# Side-chain changes in a minibinder against an aspartyl protease family protein

The target was an aspartyl protease family protein from a candidate division Zixibacteria bacterium.

Target sequence: MGQVKVKIDVVNWADMQLSAKGYIPSDKIRRLELDALVDTGAASLNLPVSVIEKLGLIKADERIIRTANGTVTRKVYAGAWVTILGRSHIFGVVELPDDCPPLIGVVVLEELDLVPNPTKETLEPNPAHGGEWTSYAY

Starting binder: LSERGSLLEERVLTREEKEETEKMKKYAFKLLDEYVETGDDSIIEKLEELIEKAKNLQQYNLAVVVLAIVEAIKRIREAQ

Predicted starting complex, target first:
Amino acid sequence: MGQVKVKIDVVNWADMQLSAKGYIPSDKIRRLELDALVDTGAASLNLPVSVIEKLGLIKADERIIRTANGTVTRKVYAGAWVTILGRSHIFGVVELPDDCPPLIGVVVLEELDLVPNPTKETLEPNPAHGGEWTSYAY
Amino acid sequence: LSERGSLLEERVLTREEKEETEKMKKYAFKLLDEYVETGDDSIIEKLEELIEKAKNLQQYNLAVVVLAIVEAIKRIREAQ
């Protein structure tokens, strides 16, 4: 079984809101297109620190992560607007070291109703829902 | 092993709890729109209360969404 990789678009959501309301021009919205690895062992969107800094995301909190050998604390950032396969939502971001690839966890998959197919090495709309998905306007 | 702990910290929500979470998100976005229209800084206090409620309910992803709204409001204030 191979890895599931996908292109994602990540936008600073606060920049989007300021631009939509006329406070900044649209070309000041910070955004990146990334190659990400789907990781069903992760809960959240995880991004390398350098990517978080380029996007201008702000530290929002720290998350206690329970592992088999104890707990660790990871910085959490707010306000990533993520688009995968034409489906978008706002997510928090857990930091990663810069030698790790971006990771797409189960919270992202569930919110966007996407299902990994390890045999084809693809990420797909949930076939149990006939490919239907409705975004909320935020 | 270090990257997986977030899943263990997330509480599994019932259907009813997921519906309440969505109502709280919509309320938070409505408060953002009210701030844009009124400039009423008391809205920031309401959002901060919602963040604490979300943390107490262990709805961490909701808390982060509301924090993003607060950050947007603070930037609007700085731009004025």

All structures and outcomes here were computed rather than measured.

## Mutant 1: I76V

Ile76, in the binder's third helix, rested against the target's Tyr23. For binding, I76V was predicted to be detrimental. Valine still reached Tyr23, but the binder shifted and lost contacts with target Tyr136 and Ala78. Isoleucine's extra carbon may have helped seat the helix.

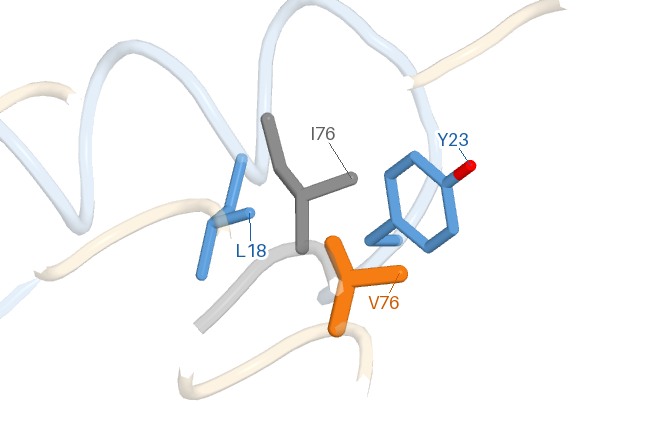
I76V beside target Leu18 and Tyr23, with the old side chain gray, the new one orange and target residues blue. These views use one predicted model apiece and draw its polar contacts as dashes; only those that persist from model to model count as bonds in the text.

## Mutant 2: V12P

Val12, in the binder's opening loop, had no consistent partner. Under V12P, the predicted affinity barely moved. Proline found no partner either, and although a contact with target Tyr136 disappeared elsewhere, the loop apparently tolerated the stiffer residue.

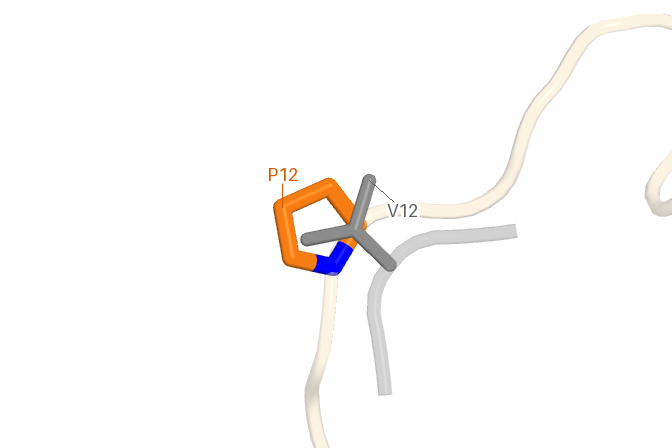
V12P, with no target residue near enough to draw.

## Mutant 3: L1F/R4E

In the same loop, Leu1 made no lasting contact, while Arg4 lay against target Gly41 and hydrogen-bonded to its backbone. With L1F/R4E applied, predicted binding was maintained. The binder shifted, Phe1 grazed target Ile64, and the Gly41 and Tyr136 contacts vanished, suggesting that the loop's tip contributed little.

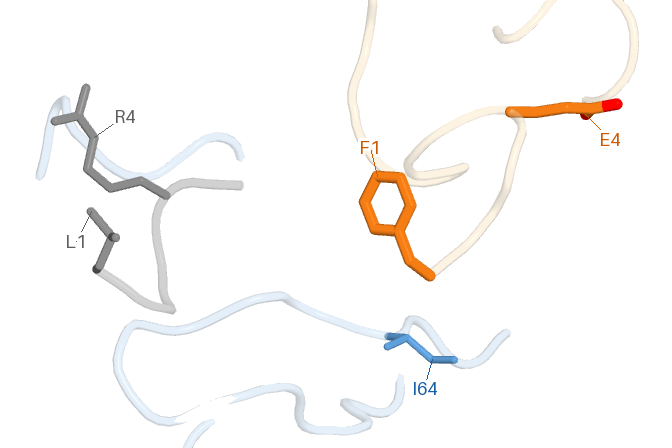
L1F/R4E near target Ile64, with the old binder laid onto the new pose.

## Mutant 4: I69V

The binder's Ile69, in the third helix, leaned on target Trp13. For binding, I69V was predicted to be beneficial, and this mutant became the parent sequence. Valine kept the Trp13 contact, while binder Leu32 gained target Gln17 and binder Ala68 lost target Ala78. A smaller hydrophobic group may have let the helices settle better around the tryptophan.

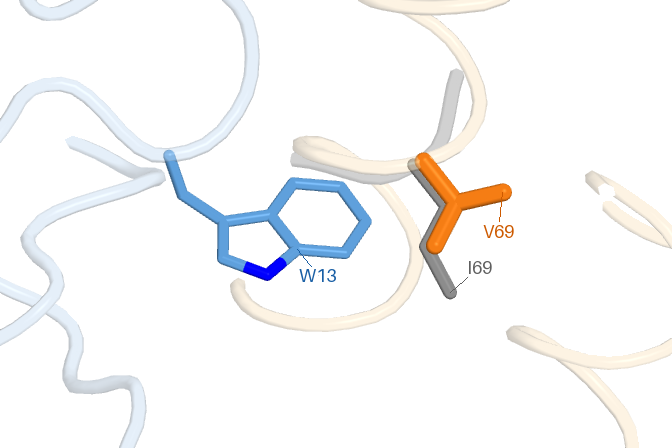
I69V against target Trp13.

## Mutant 5: G5R/E22Y/V69I

The binder's Gly5 brushed target Ile65, its first-helix Glu22 sat near the like-charged target Glu111, and its Val69 touched target Trp13. Under G5R/E22Y/V69I, the modelled affinity moved downward. Arg5 found no steady partner, Tyr22 met target Tyr136, and Ile69 stayed on Trp13. Undoing the previous gain plausibly explained some of the drop.

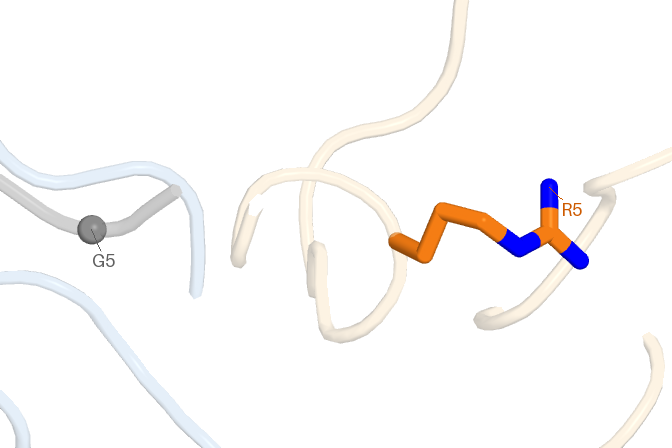
G5R, with the old binder laid onto the new pose and no target residue near enough to draw.

## Mutant 6: K25Y/F29L/E71S

In the binder's first helix, Lys25 hydrogen-bonded to target His89 and paired with target Glu111, while Phe29 spanned target Trp13 and Tyr138. Binder Glu71 lay on target Ile58. With K25Y/F29L/E71S applied, predicted binding was greatly reduced. Tyr25 lost both polar links, Leu29 kept only Trp13, and Ser71 still met Ile58. Losing both a charge pair and an aromatic bridge probably hurt.

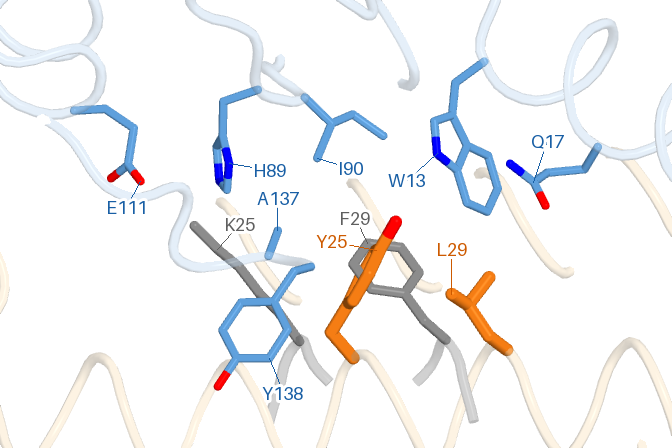
F29L and K25Y among target Trp13, His89, Glu111 and Tyr138.

## Mutant 7: K25F/A72L

Binder Lys25 engaged target His89 and Glu111, and third-helix Ala72 faced target Ala14. For binding, K25F/A72L was predicted to be detrimental. Phe25, unable to form a salt bridge, merely skimmed His89. Leu72 reached the target's Trp13, Ala14, Gln17 and Leu18, but binder Leu32 and Ile76 each lost a contact. Either the missing charge or crowding could have been responsible.

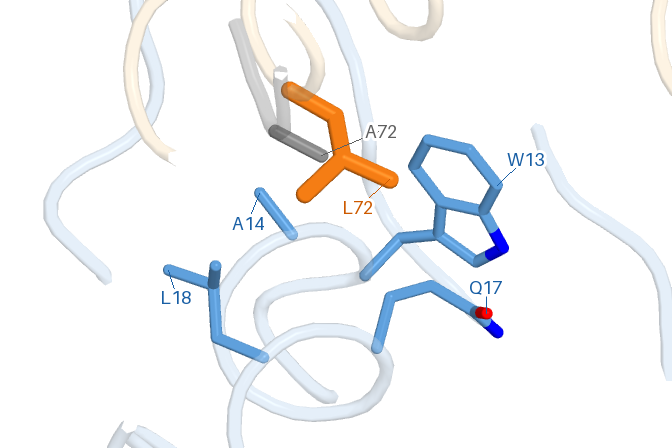
A72L among target Trp13, Ala14, Gln17 and Leu18.

## Mutant 8: I76L

In the parent sequence, Ile76 touched both Leu18 and Tyr23 of the target. Under I76L, the computed affinity fell sharply. Leucine kept both partners, so the contacts did not explain the result. Since valine had also fared worse, the site may need isoleucine's particular combination of length and branching.

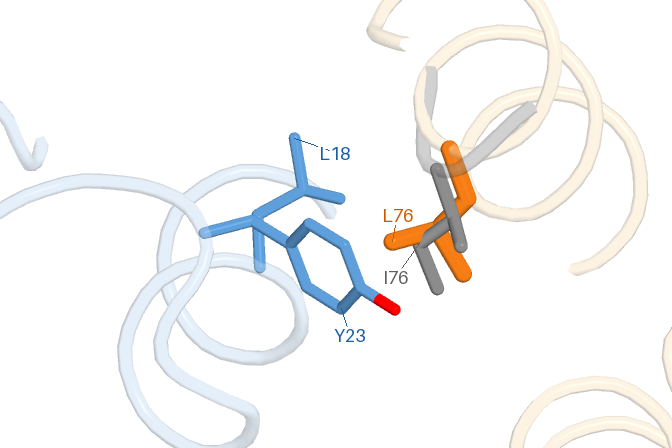
I76L beside target Leu18 and Tyr23.

## Mutant 9: L7V/I76Y

The binder's loop residue Leu7 lay along target Arg63, and its Ile76 against target Leu18 and Tyr23. With L7V/I76Y applied, predicted binding was severely reduced, and no reliable pose emerged. A bulky ring at the sensitive position 76 was the likelier cause, though L7V could have contributed.

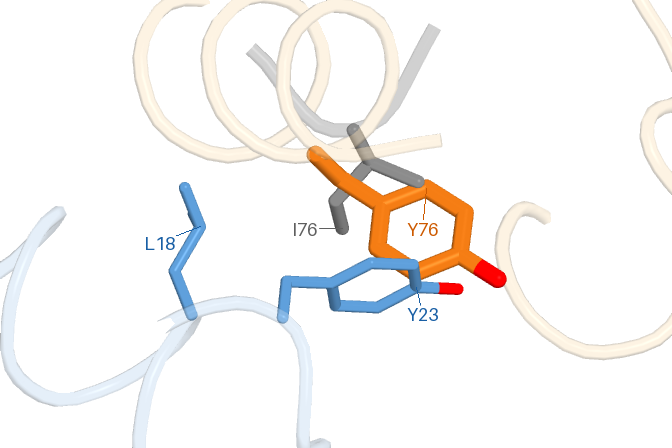
I76Y near target Leu18 and Tyr23, with the mutant laid onto the earlier design's pose.

## Mutant 10: A68K/V69F

Binder Ala68 and Val69 both sat against target Trp13. For binding, A68K/V69F was predicted to be highly detrimental. The binder could not be placed with confidence. Both replacements were much larger, and lysine added a charge, so they probably did not fit this close, hydrophobic junction.

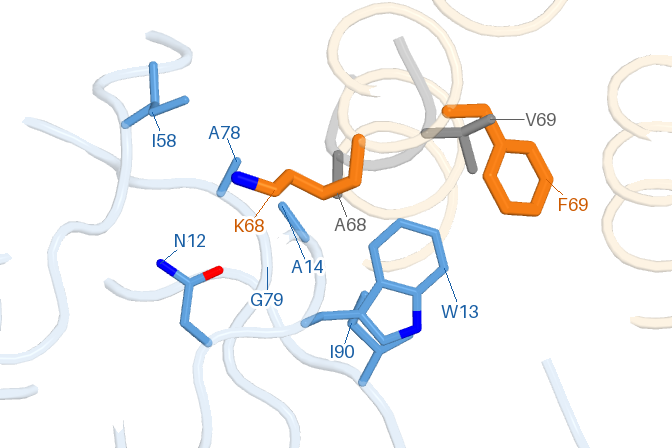
A68K/V69F near target Trp13, Ala14, Ala78 and Ile90.

## Mutant 11: E3R

Glu3, near the tip of the binder's loop, formed a salt bridge with target Arg74. Under E3R, the predicted affinity hardly moved. Arginine paired with target Asp61 instead, suggesting that a flexible loop could find a partner for either charge.

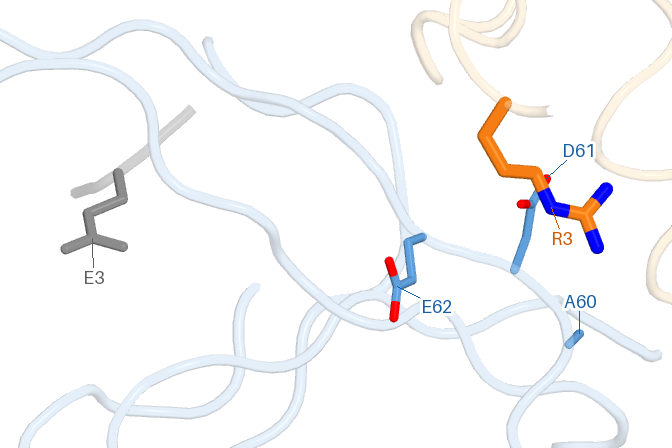
E3R near target Ala60, Asp61 and Glu62, with the old binder laid onto the new pose.

## Mutant 12: E22D/K26Q

In the binder's first helix, Glu22 sat near the negative target Glu111, and Lys26 only grazed target Tyr136. With E22D/K26Q applied, predicted binding was enhanced, making this the parent sequence. Asp22 touched Tyr136 and hydrogen-bonded to target Tyr138, while Gln26 bonded to the backbone of target Ala137. Binder Glu9 also gained a salt bridge to target Arg63, and binder Glu10 a hydrogen bond to target Gly92's backbone. Shorter polar groups may have suited the target's tail, but neither change was tested alone.

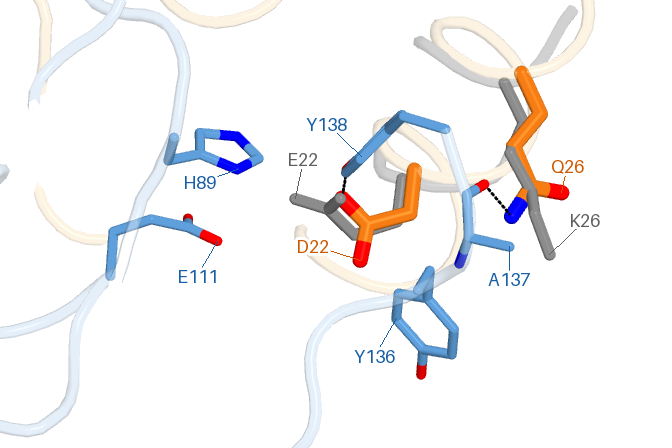
E22D/K26Q near target Glu111, Tyr136, Ala137 and Tyr138.

## Mutant 13: V12F/F29W/N61S

Binder Val12 now nestled against target Val106, Val107 and Glu110. Binder Phe29 spanned target Trp13 and Tyr138, and third-helix Asn61 brushed Val107. For binding, V12F/F29W/N61S was predicted to be strongly detrimental. No trustworthy pose resulted, so it remained only a guess that the enlarged side chains overfilled their sites.

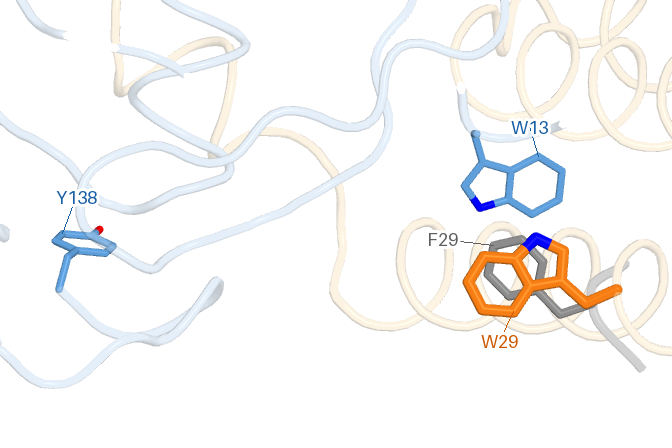
F29W beside target Trp13 and Tyr138.

## Mutant 14: L32F/V65A

The binder's first-helix Leu32 touched target Gln17 and Lys21, and its third-helix Val65 touched target Ile90. Under L32F/V65A, the modelled affinity moved downward. Phe32 kept both partners, but Ala65 scarcely reached Ile90. The binder shifted and lost loop contacts with target Arg63, Gly92 and Val106. Weaker hydrophobic packing at position 65 was one plausible cause.

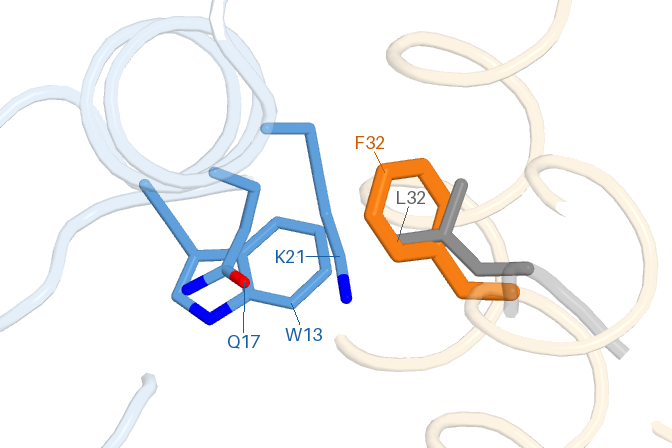
L32F near target Trp13, Gln17 and Lys21.

## Mutant 15: E3K/V64L/L67I

Binder Glu3 skimmed target Ile64 and Arg66. In the third helix, Val64 lay on target Ala78 and Gly92, and Leu67 on target Ala60. With E3K/V64L/L67I applied, predicted binding was enhanced, and this became the parent sequence. Lys3 had no consistent partner, Leu64 covered target Val76 and Ala78, and Ile67 covered Ala60 and Ala78. Binder Leu8 gained a backbone hydrogen bond to target Asp61. The two hydrophobic changes probably fitted the small side chains on the target's strands better, though neither was isolated.

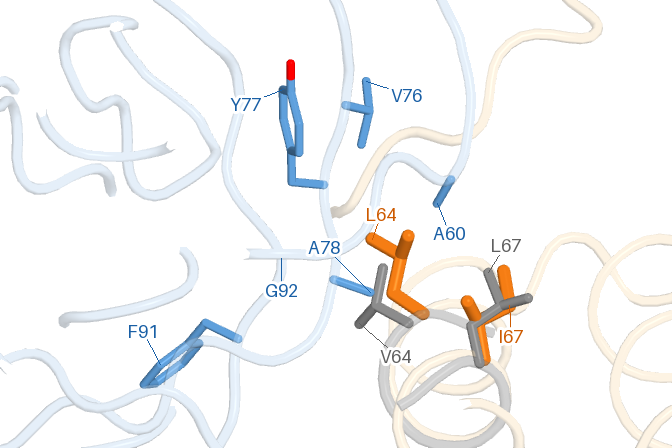
V64L/L67I over target Ala60, Val76, Ala78 and Gly92.

## Mutant 16: E9A/A72M

Binder Glu9 formed a salt bridge with target Arg63, and binder Ala72 faced target Ala14. For binding, E9A/A72M was predicted to be highly detrimental. Ala9 hardly reached Arg63, and the loop lost its hydrogen bonds to target Asp61 and Gly92. Met72 spread along the target's helix from Trp13 to Lys21. A loosened loop, a wedged-apart helix pair or both could have outweighed that added contact.

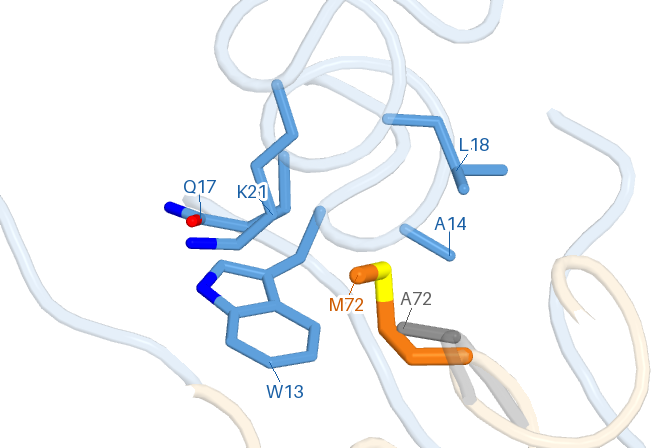
A72M among target Trp13, Ala14, Gln17, Leu18 and Lys21.

## Mutant 17: V12N/A72L/Q80M

The binder's Val12 touched target Val106, Val107 and Glu110, its Ala72 faced target Ala14, and its terminal Gln80 hydrogen-bonded to target Tyr23. Under V12N/A72L/Q80M, the predicted affinity declined. Polar Asn12 left its patch, Met80 only brushed Tyr23, and the binder shifted. Leu72 again added contacts without a net benefit, hinting at limited room, although position 72 was never changed alone.

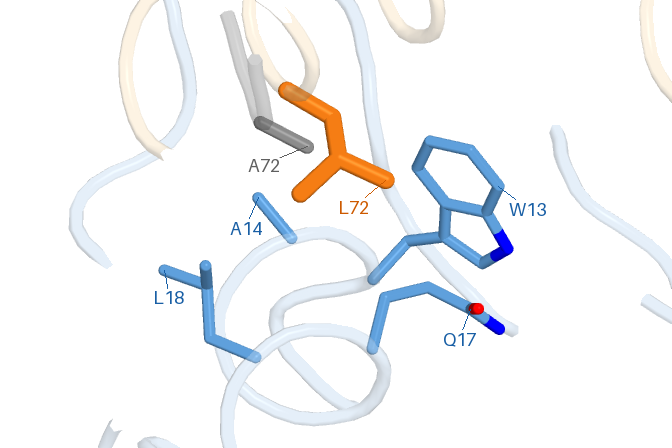
A72L against target Trp13, Ala14, Gln17 and Leu18.

## Mutant 18: K18G/E71L

The binder's first-helix Lys18 paired with target Glu111, and its Glu71 lay on target Ile58. With K18G/E71L applied, predicted binding was reduced. Leu71 kept Ile58, but Gly18 lost the salt bridge, and the shifted binder gave up links to target Asp61 and Arg63. Glycine may have cost helix stability as well as charge.

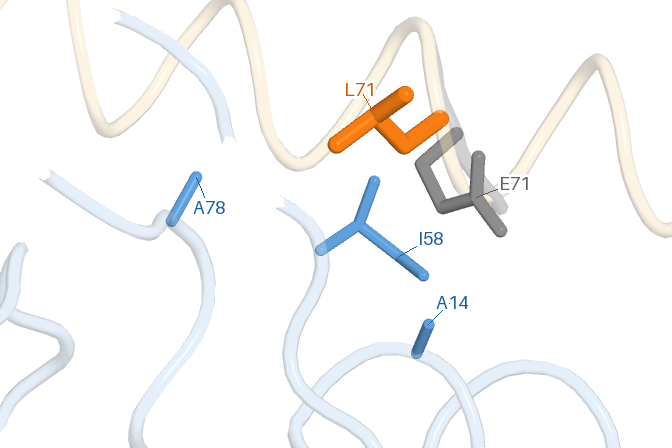
E71L near target Ala14, Ile58 and Ala78.

## Mutant 19: E9N

Binder Glu9 lay against target Arg63 in a salt bridge. For binding, E9N was predicted to be neutral, and the parent sequence was kept. Asparagine hydrogen-bonded to the same arginine, suggesting that a polar partner sufficed without the charge.

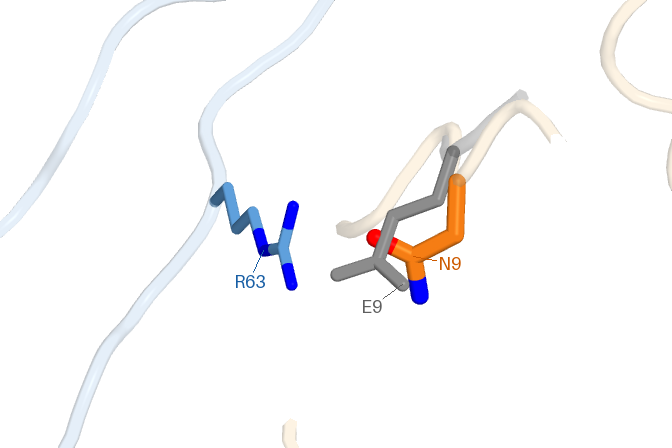
E9N beside target Arg63.

## What the predictions favor for this target

The best design was mutant 15, carrying E3K/E22D/K26Q/V64L/L67I/I69V. Its predicted interface was confident, and its predicted binding far surpassed the starting binder's.

Final binder: LSKRGSLLEERVLTREEKEETDKMKQYAFKLLDEYVETGDDSIIEKLEELIEKAKNLQQYNLALVVIAVVEAIKRIREAQ

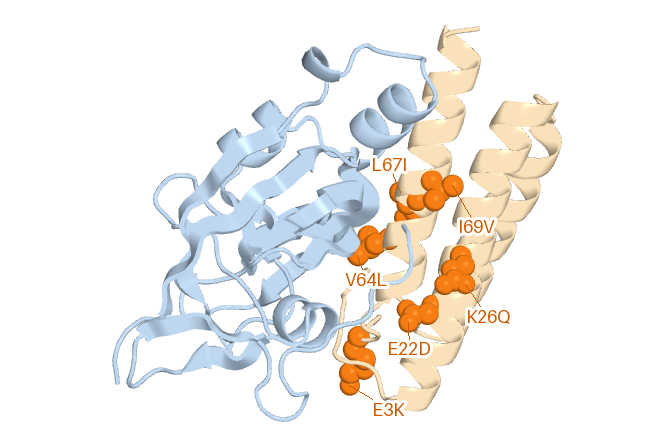
The final complex, with the target pale blue, the binder pale orange and the changed side chains as orange spheres.

The predictions favored a closely fitted hydrophobic face on the binder's third helix: Leu64, Val65 and Ile67 over the target's strands, small Ala68, Val69 and Ala72 against target Trp13 and Ala14, and Ile76 against target Leu18 and Tyr23. Single changes gave the firmest evidence, preferring valine to isoleucine at position 69, and isoleucine to valine or leucine at 76.

On the binder's first helix, they favored Phe29 between target Trp13 and Tyr138, with Lys18 and Lys25 near target Glu111 and His89, although that evidence came from combined changes. Asp22 and Gln26 helped as a pair, but their new hydrogen bonds were absent from the final model. The binder's loop appeared to suit a polar residue at position 9 for target Arg63 and a compact nonpolar one at 12, while its tip tolerated either charge.

The predictions argued against adding bulk at binder positions 68, 69 and 72, reshaping Ile76, or removing the lysines facing target Glu111. Fit seemed to matter more than the number of target residues a side chain could reach.